# A Nanobody on a Four-Helix Bundle: Questions and Answers, Swap by Swap

What kind of surface does the binder cover? It is one side of a helical bundle, mostly greasy and aromatic, with charged residues around it and a short loop at one edge. The target is a four helix bundle protein from Clostridiaceae, and the binder is a nanobody, a single antibody domain that makes most of its contacts through three loops, CDR1, CDR2 and CDR3.

Target sequence: MVIEKRVTDFDSLFPEDVNQYYDIANKFLNLSTEDHLTAFQISKKAWVLSDRWANIAANAGKLALKEKFNKTDLKDYCYRKYRQMQYIHEFTRMLWNKGEQESREKRIGM

Starting binder sequence: QVQLVESGGGLVQAGGSLRLSCAASGSTISDSFMGWYRQAPGKQRELVAAILGDLGTYYADSVKGRFTLSRDNAKNTVYLQMNSLKPEDTAVYYCNVFSGGRYWGQGTQVTVSS

Predicted starting complex, target first:
């Protein structure tokens, strides 16, 4: 048994947001450090997704009560998604900024 | 408050190996995103490798296949196994955790001689 299934498996509650979460995470895991354009695209999407997960997390208490889930477990799940999108955003922004600085230096050196 | 202590740096000949450790206190790393960054003199800091919870591990192009990032949740520690070291890997290596905020260690020097 490779994947443990628990009452805390909340992916099915947010199918579209989870799909986008995994899409961006996979793009990040395969990102070449030299692909600054893709880094920019991931950074923008990760920022948007972090905001959406922050909103989902803000409503997690009401959803847990309504659907009879453990409140702490659902909040922790949502917060982890939010934090991961923030981390991906910050790293890809650093990578994109490095590419912008290199491009400016080449133009100035011309 | 989260505190990070890096260790395992040193001087090694090209082709050699080192294992860096980052022990965390004040937070449980199993819920966190952790990574290793490095900074060579006169260069910008760059991400080397990062654990993304259960999703997997990211490696920069320059270290793929040579470096392995792992986590020991019981010891609240991440490890960076660095094999086939090159002079270009010379830098100060920093552990970073993102858990309610971003926290950095003091860094550990890695020097790879030709």
């Amino acid at each position: 048994m490779v994947i443990e299934k628990r009452v805390t498996d909340f992916d099915s509650l947010f199918p579209e947001d989870v799909n986008q979460y995994y899409d961006i995470a996979n793009k990040f895991l395969n990102l070449s450090t030299e692909d600054h354009l893709t880094a920019f695209q991931i950074s923008k999407k990760a920022w948007v997704l972090s905001d959406r997960w922050a909103n989902i997390a803000a409503n997690a208490g009401k959803l847990a009560l309504k659907e009879k889930f453990n409140k702490t477990d659902l909040k922790d799940y949502c917060y982890r998604k939010y934090r991961q999108m923030q981390y991906i955003h910050e790293f890809t922004r650093m990578l994109w900024n490095k590419g912008e600085q290199e491009s400016r230096e080449k133009r100035i050196g011309m | 408050q989260v505190q990070l202590v890096e260790s395992g740096g040193g001087l090694v000949q090209a082709g050699g190996s080192l294992r860096l450790s980052c022990a965390a206190s004040g937070s449980t790393i199993s819920d966190s995103f952790m990574g290793w960054y490095r900074q060579a003199p006169g260069k910008q800091r760059e991400l080397v490798a990062a654990i993304l919870g259960d999703l997997g591990t990211y490696y920069a192009d320059s270290v793929k296949g040579r470096f392995t990032l792992s986590r020991d949740n019981a010891k609240n520690t991440v490890y960076l196994q660095m094999n086939s070291l090159k002079p270009e890997d010379t830098a100060v290596y920093y552990c970073n955790v993102f858990s309610g905020g971003r926290y950095w260690g003091q860094g550990t020097q890695v020097t790879v001689s030709s």

Residues are numbered sequentially along each chain shown, not by an antibody scheme.

How does the starting design sit there? In its model, the middle of the site is target residue Y87, touched by the binder's F33 (CDR1), A50 and L52 (CDR2) and F98 (CDR3). L52 and Y58 reach target residues F28 and L29, while L55 covers Y21 and Y22. Around this greasy center are charged pairs: the binder's D31 with the target's R80, E46 with K98, and R102 with E90. At the loop, the side chain of the binder's D61 hydrogen-bonds to S32 and to the backbone of T33.

How far can any of this be trusted? Structures and outcomes alike are computed, not measured: they are a model's judgment of the interface, and no laboratory has confirmed them here.

Each variant below is compared with the reference, the best design so far. A swap predicted to improve on it is carried forward; any other is dropped.

## 1. Y58M, in CDR2

Could Y58M weaken the interaction with the target? Unlikely; predicted binding stays about the same, and the reference is unchanged. In the reference, Y58 lies against the target's F28, L29 and L31. The methionine keeps F28 and touches T33 and F91 instead of the two leucines. One greasy side chain replaces another, which probably explains why so little changes.

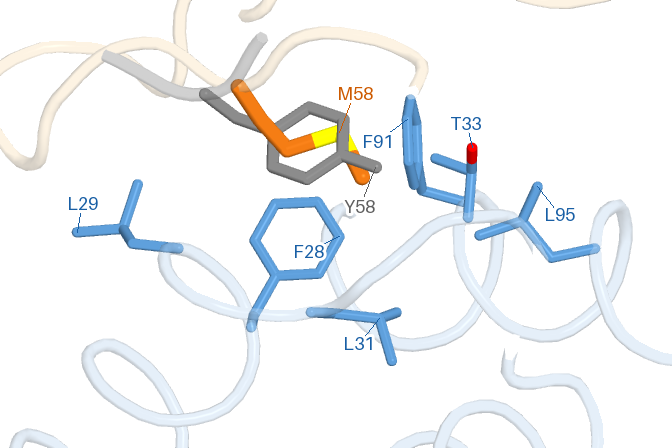
Close-up of Y58M, with the old side chain in gray, the new one in orange and target residues F28, L29, L31, T33, F91 and L95 in blue. Each close-up shows one of several predicted models, with close polar atoms joined by dashes; some don't hold up in repeat predictions, and the text doesn't count them.

## 2. S99D, in CDR3

How would you describe the impact of S99D on binding? Negligible, most likely; the variant is predicted to match the reference, which stays. S99 has no lasting contact with the target. The new aspartate forms a salt bridge with the target's R83, as opposite charges can, yet the prediction shows no benefit. The contacts alone don't say why.

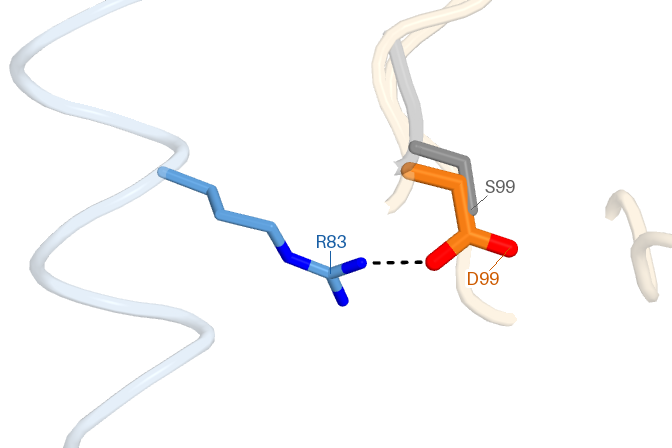
Close-up of S99D, with target residue R83.

## 3. G56L, in CDR2

Could G56L give the binder a tighter hold on the target? No, a looser hold is predicted, and the reference stays. G56 only grazes the target's L29. With leucine here, the model cannot place the binder reliably, so there are no new contacts to read. A likely reason is size: glycine has no side chain, and leucine adds a bulky one at a close-fitting spot.

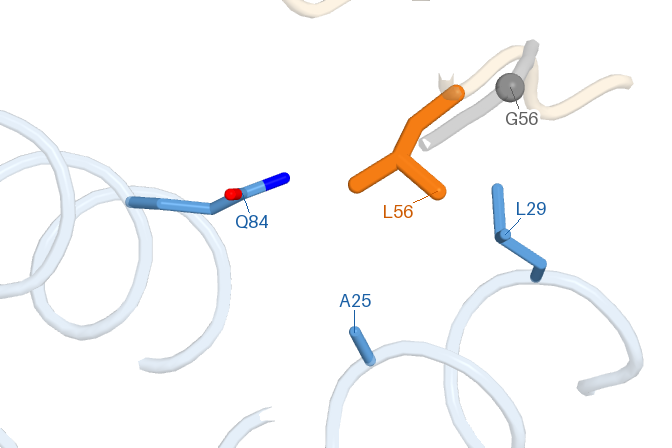
Close-up of G56L, with the variant laid onto the earlier design's pose and target residues A25, L29 and Q84.

## 4. A50I, in CDR2

Is the effect of A50I on affinity positive, negative, or null? Negative, by prediction, so the reference is kept. A50 is a small residue resting against the ring of the target's Y87, in the middle of the site. The isoleucine variant gets no dependable pose. Isoleucine is much larger than alanine, and there may simply be too little room for it.

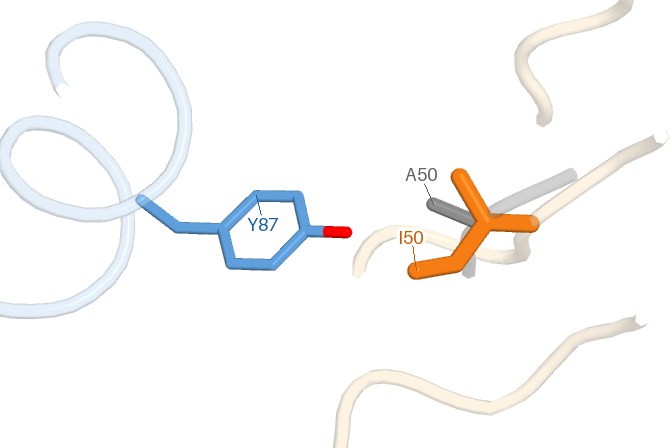
Close-up of A50I, with target residue Y87.

## 5. G100W, in CDR3

Could G100W weaken the interaction with the target? Unlikely; it is predicted to strengthen it, and the variant becomes the new reference. The contacts offer little explanation. G100 just brushes the target's Y79, and W100 does little more, lightly meeting Y79 and R83. Elsewhere, F33 loses its contact with R83 and L55 loses Q84. The gain is predicted, but its cause remains open.

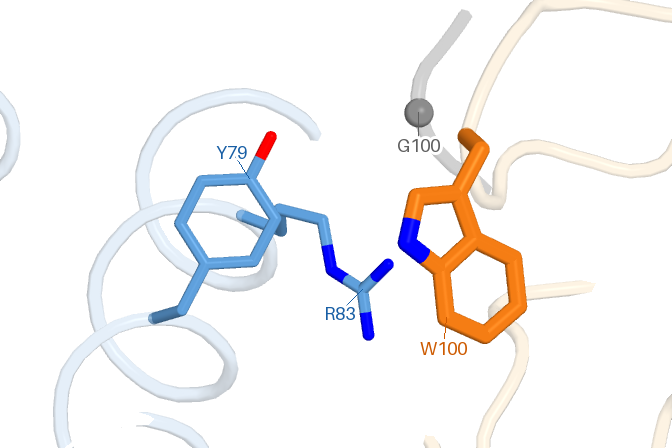
Close-up of G100W, with target residues Y79 and R83.

## 6. F98L, in CDR3

How would you describe the impact of F98L on binding? Negative, most likely; the variant is predicted to bind worse, and the reference, now carrying W100, stays. F98 sits against the target's Q86 and Y87. With leucine there, the model finds no placement it can stand behind. Leucine is also greasy, so loss of greasiness is not the answer, and the contacts don't supply another.

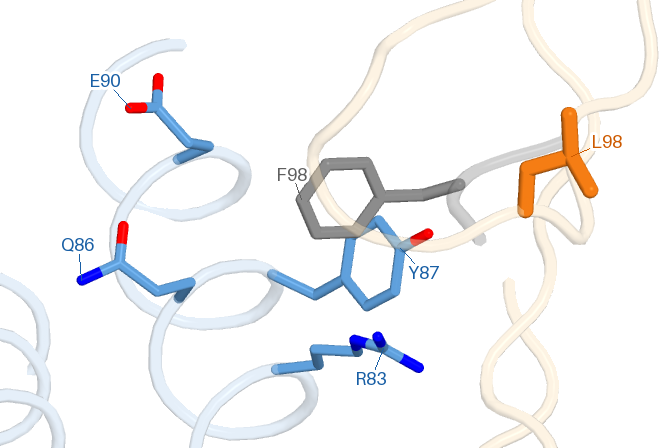
Close-up of F98L, with target residues R83, Q86, Y87 and E90.

## 7. A50I, in CDR2

Could A50I, now tried alongside W100, give the binder a tighter hold on the target? No, a looser hold is predicted again, and the reference stays. In this reference A50 touches both Y87 and F91 of the target. This time the variant can be placed: I50 keeps Y87 but loses F91, and the binder's F98 loses Q86. The larger side chain adds no contact, which again suggests that this spot favors a small residue.

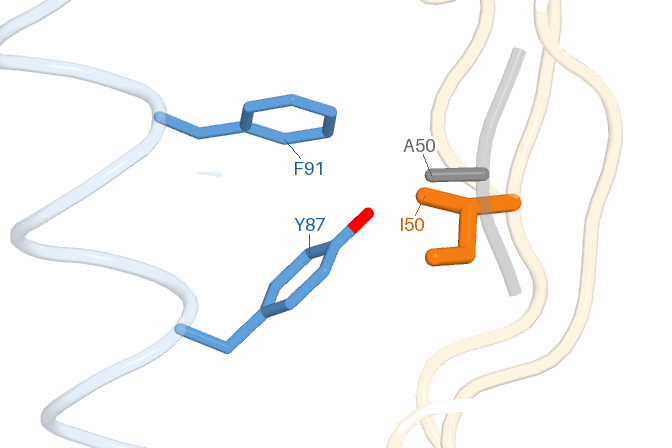
Close-up of A50I in the W100 background, with target residues Y87 and F91.

## 8. L55I, in CDR2

Is the effect of L55I on affinity positive, negative, or null? Null, by prediction; the two designs come out about even, and the reference stays. L55 lies against the target's Y21 and Y22. I55 keeps Y21 and trades Y22 for A25. Leucine and isoleucine are equally greasy and the same size, which fits the lack of change.

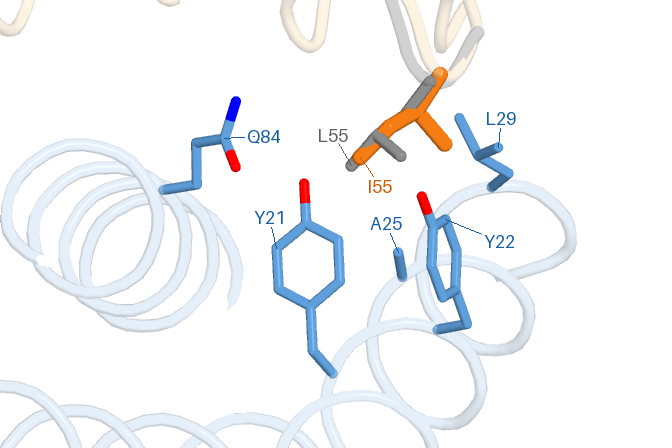
Close-up of L55I, with target residues Y21, Y22, A25, L29 and Q84.

## 9. F33R, in CDR1

Could F33R weaken the interaction with the target? Yes, it likely weakens it a great deal, and the reference is kept. F33 places its ring against the target's Q84 and Y87. No trustworthy pose emerges with arginine. The probable trouble is charge: the swap brings a positive side chain to a region where the target already has two arginines, R80 and R83.

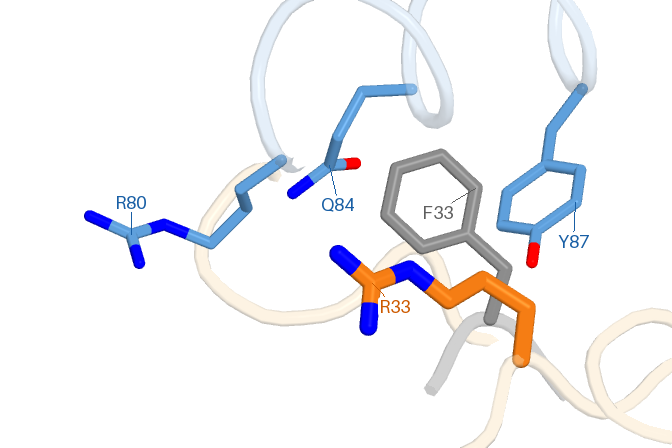
Close-up of F33R, with target residues R80, Q84 and Y87.

## 10. L52Y, in CDR2

How would you describe the impact of L52Y on binding? Strongly negative, most likely, so the reference stays. L52 is well buried in the greasy part of the site, touching the target's F28, L29 and I88. The tyrosine variant has no pose the model is sure of. Tyrosine is considerably larger than leucine, and a spot enclosed by three greasy residues may not have space for it.

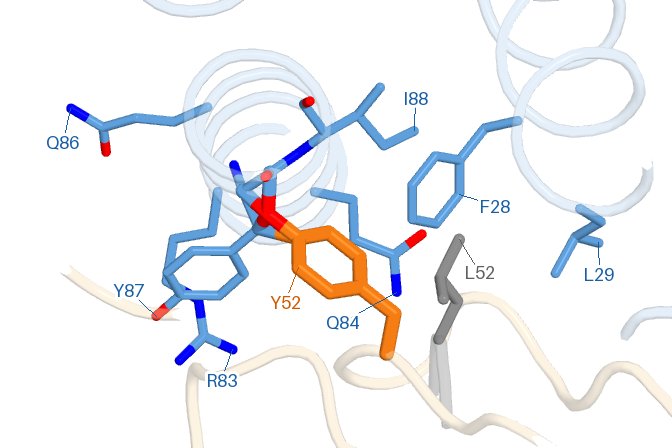
Close-up of L52Y, with target residues F28, L29, R83, Q84, Q86, Y87 and I88.

## 11. Y58R, in CDR2

Could Y58R give the binder a tighter hold on the target? No, a much looser hold is predicted, and the reference stays. Y58 rests on the target's F28, L29 and L31 and hydrogen-bonds to T33. With arginine, the model is left without a clear pose. A positive charge is a poor match for those three greasy residues, whereas the uncharged methionine of the first variant was tolerated.

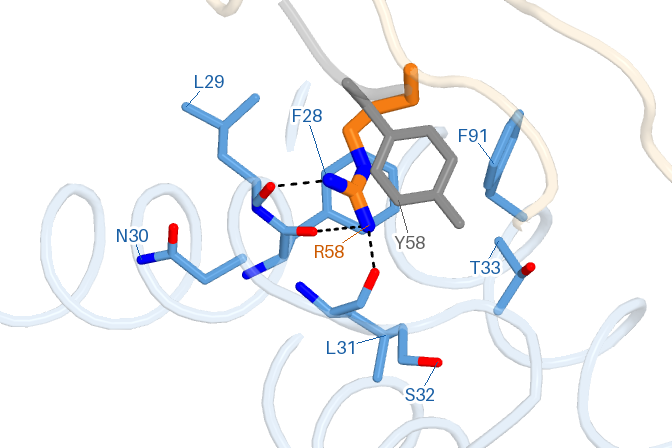
Close-up of Y58R, with target residues F28, L29, N30, L31, S32, T33 and F91.

## 12. L55F, in CDR2

Is the effect of L55F on affinity positive, negative, or null? Negative, by prediction, and the reference stays. Since L55 touches two tyrosines, Y21 and Y22, a third aromatic ring might look like a natural companion. Instead the model loses confidence in where the binder sits. Phenylalanine is bulkier than leucine, and that extra size may be what this spot cannot take.

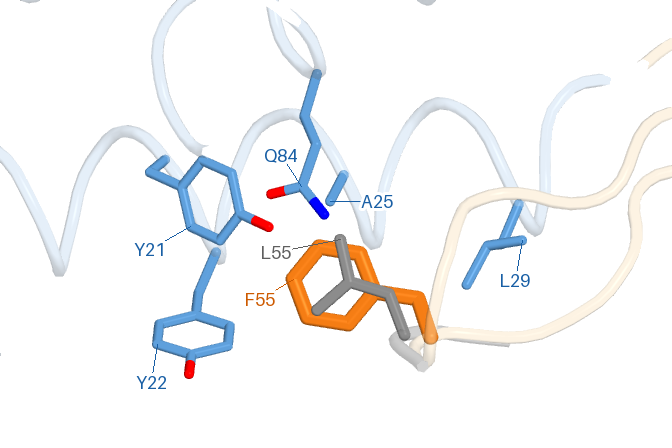
Close-up of L55F, with target residues Y21, Y22, A25, L29 and Q84.

## 13. L55Y, in CDR2

Could L55Y weaken the interaction with the target? Yes, it likely weakens it, and the reference stays. The starting contacts are the same, L55 against the target's Y21 and Y22, and once more no firm pose results. Tyrosine is as bulky as phenylalanine with a polar hydroxyl added, so the inference about size holds here too.

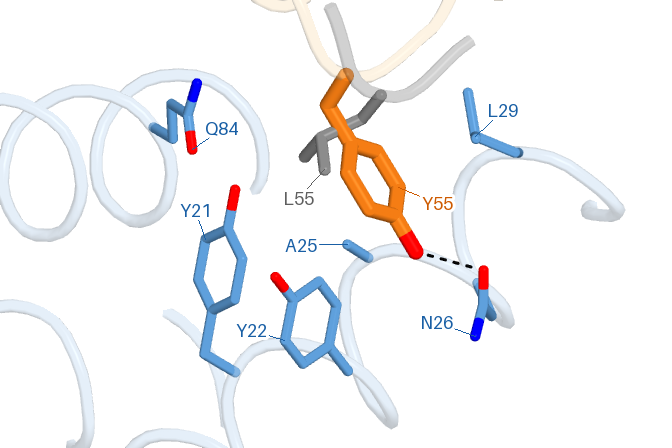
Close-up of L55Y, with target residues Y21, Y22, A25, N26, L29 and Q84.

## 14. Y58Q, in CDR2

How would you describe the impact of Y58Q on binding? Negative, most likely, though the predicted loss is smaller than with arginine here; the reference stays. Y58 offers both a ring for the target's F28, L29 and L31 and a hydrogen bond to T33. Glutamine could still hydrogen-bond, but it is polar and has no ring to set against the greasy residues. The model gives no reliable pose to check this against.

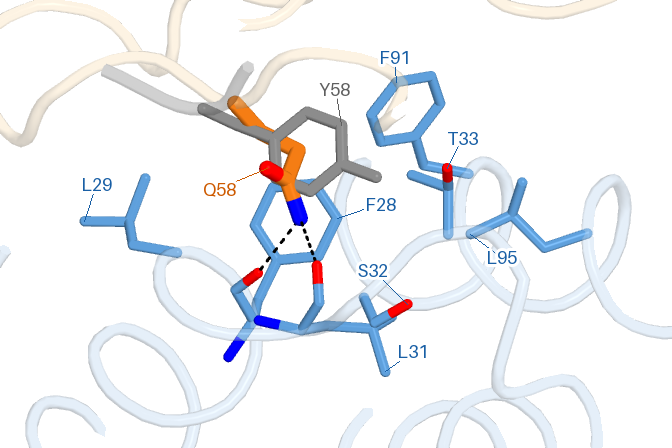
Close-up of Y58Q, with target residues F28, L29, L31, S32, T33, F91 and L95.

## 15. F98P, in CDR3

Could F98P give the binder a tighter hold on the target? Yes, a tighter hold is predicted, and the variant becomes the new reference, with W100 retained. F98 touches the target's Q86 and Y87; P98 keeps Y87 and adds E90 and F91. The whole pose shifts as well. The binder's V97 now meets Y87, and D31 forms a salt bridge with R80, while Y58 loses L29 and R102 loses its salt bridge with E90. Proline's rigidity may help the loop hold a favorable shape, but with so much moving at once that is only a guess.

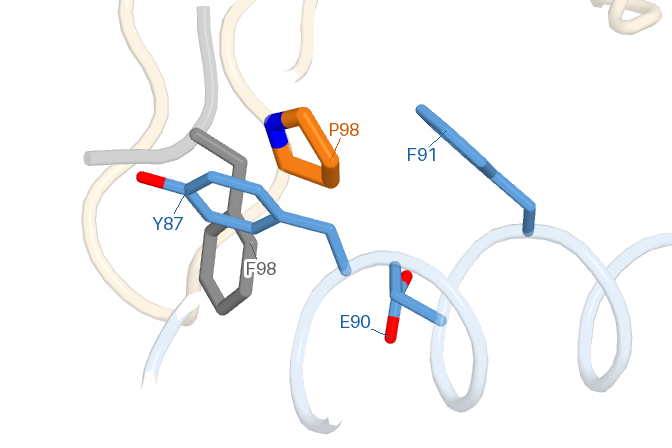
Close-up of F98P, with the old binder laid onto the new pose and target residues Y87, E90 and F91.

## 16. Y58R, in CDR2

Is the effect of Y58R on affinity positive, negative, or null, now that P98 is in place? Strongly negative, by prediction, so the reference stays. In the shifted pose Y58 still touches the target's F28 and L31 and hydrogen-bonds to T33. Arginine again leaves the model without a convincing pose. The new CDR3 doesn't rescue the swap, and the mismatch between charge and greasy surface remains the likeliest reason.

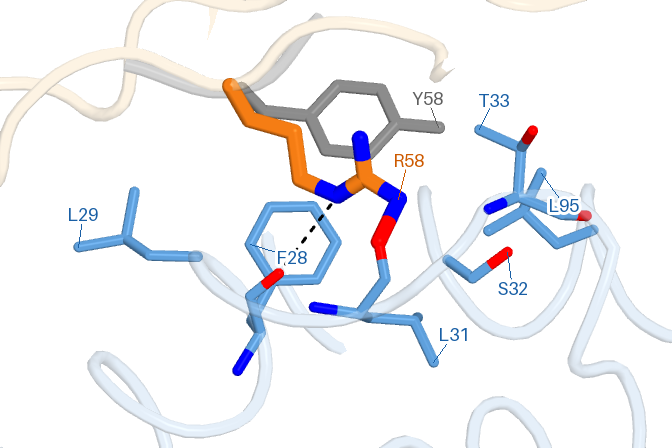
Close-up of Y58R in the P98 background, with target residues F28, L29, L31, S32, T33 and L95.

## 17. L52P, in CDR2

Could L52P weaken the interaction with the target? Yes, it likely weakens it severely, and the reference stays. L52 still lies among the target's F28, L29 and I88. Proline is greasy and not large, yet the model cannot settle on a pose. Its ring restricts the backbone, which may disturb the shape of CDR2; what suits one loop need not suit another.

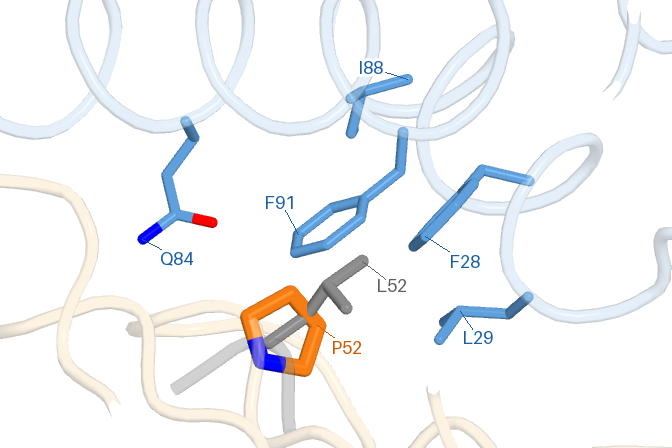
Close-up of L52P, with target residues F28, L29, Q84, I88 and F91.

## 18. L52V, in CDR2

How would you describe the impact of L52V on binding? Positive, most likely; the variant is predicted to improve on the reference and takes its place. V52 keeps the target's F28 and L29 but gives up I88. Nearby, the binder's L47 gains F28, while D31 loses its salt bridge with R80. Valine is greasy like leucine but smaller, which may let the surrounding residues fit more closely.

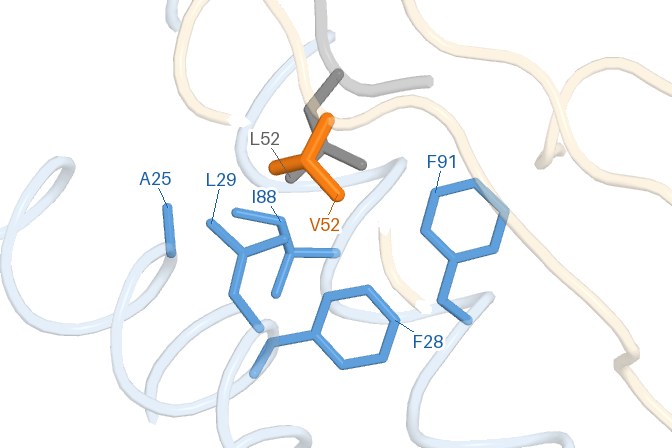
Close-up of L52V, with target residues A25, F28, L29, I88 and F91.

## The design that results

Which design comes out best? It is the last reference, which carries G100W, F98P and L52V and is predicted to bind far better than the starting design.

Final binder sequence: QVQLVESGGGLVQAGGSLRLSCAASGSTISDSFMGWYRQAPGKQRELVAAIVGDLGTYYADSVKGRFTLSRDNAKNTVYLQMNSLKPEDTAVYYCNVPSWGRYWGQGTQVTVSS

What holds it in place? In its model, which is a confident one, F33 touches the target's Y21, Q84, Y87 and I88. V97 and P98 meet Y87, and P98 also reaches F91. D31 now pairs with R83 and hydrogen-bonds to Y87. E46 keeps its salt bridge with K98, and D61 still holds the loop at S32 and T33.

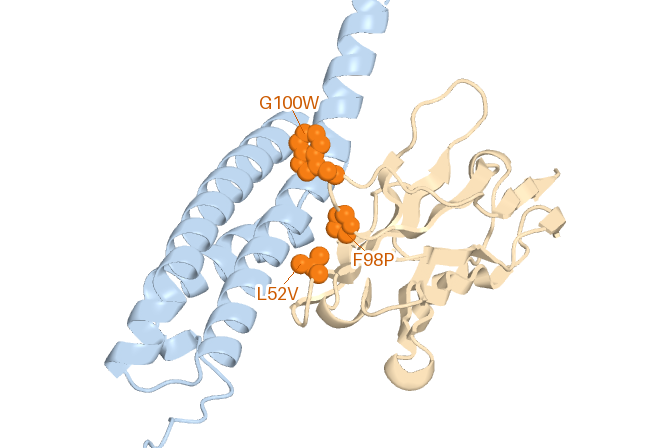
The whole final complex, with the target in pale blue, the binder in pale orange and the side chains that differ from the start, V52, P98 and W100, as orange spheres.

## What this target wants from a binder

Which positions carry the interface, and what does each need? The predictions favor a greasy center made by binder positions 33, 50, 52, 55 and 58, set against the target's Y21, Y22, F28, L29, Y87 and F91.

Position 52 favors a compact, branched, greasy side chain: valine is predicted to beat leucine, while tyrosine and proline cost a great deal. Position 55 accepts leucine or isoleucine but not the larger aromatics. Position 50 favors alanine over isoleucine in both backgrounds tried. Position 56 seems best left as glycine, on the evidence of a single swap.

Position 58 works with tyrosine or, in the starting design, methionine. Glutamine is predicted to hurt, and arginine to hurt badly both times. At position 33 the aromatic ring is worth keeping; arginine, the only alternative tried, fares very poorly.

What about CDR3? With W100 present, position 98 favors proline over phenylalanine, and leucine does worse than phenylalanine. Tryptophan at 100 is predicted to help, though its few contacts don't show how.

And charge? Acidic residues suit the target's basic rim, as D31 and E46 show in the final model, but neither was varied, so their worth is untested. S99D is a caution: a new salt bridge alone brought no predicted gain. The things to avoid are positive charge at 33 or 58, and extra bulk at 50, 52, 55 or 56.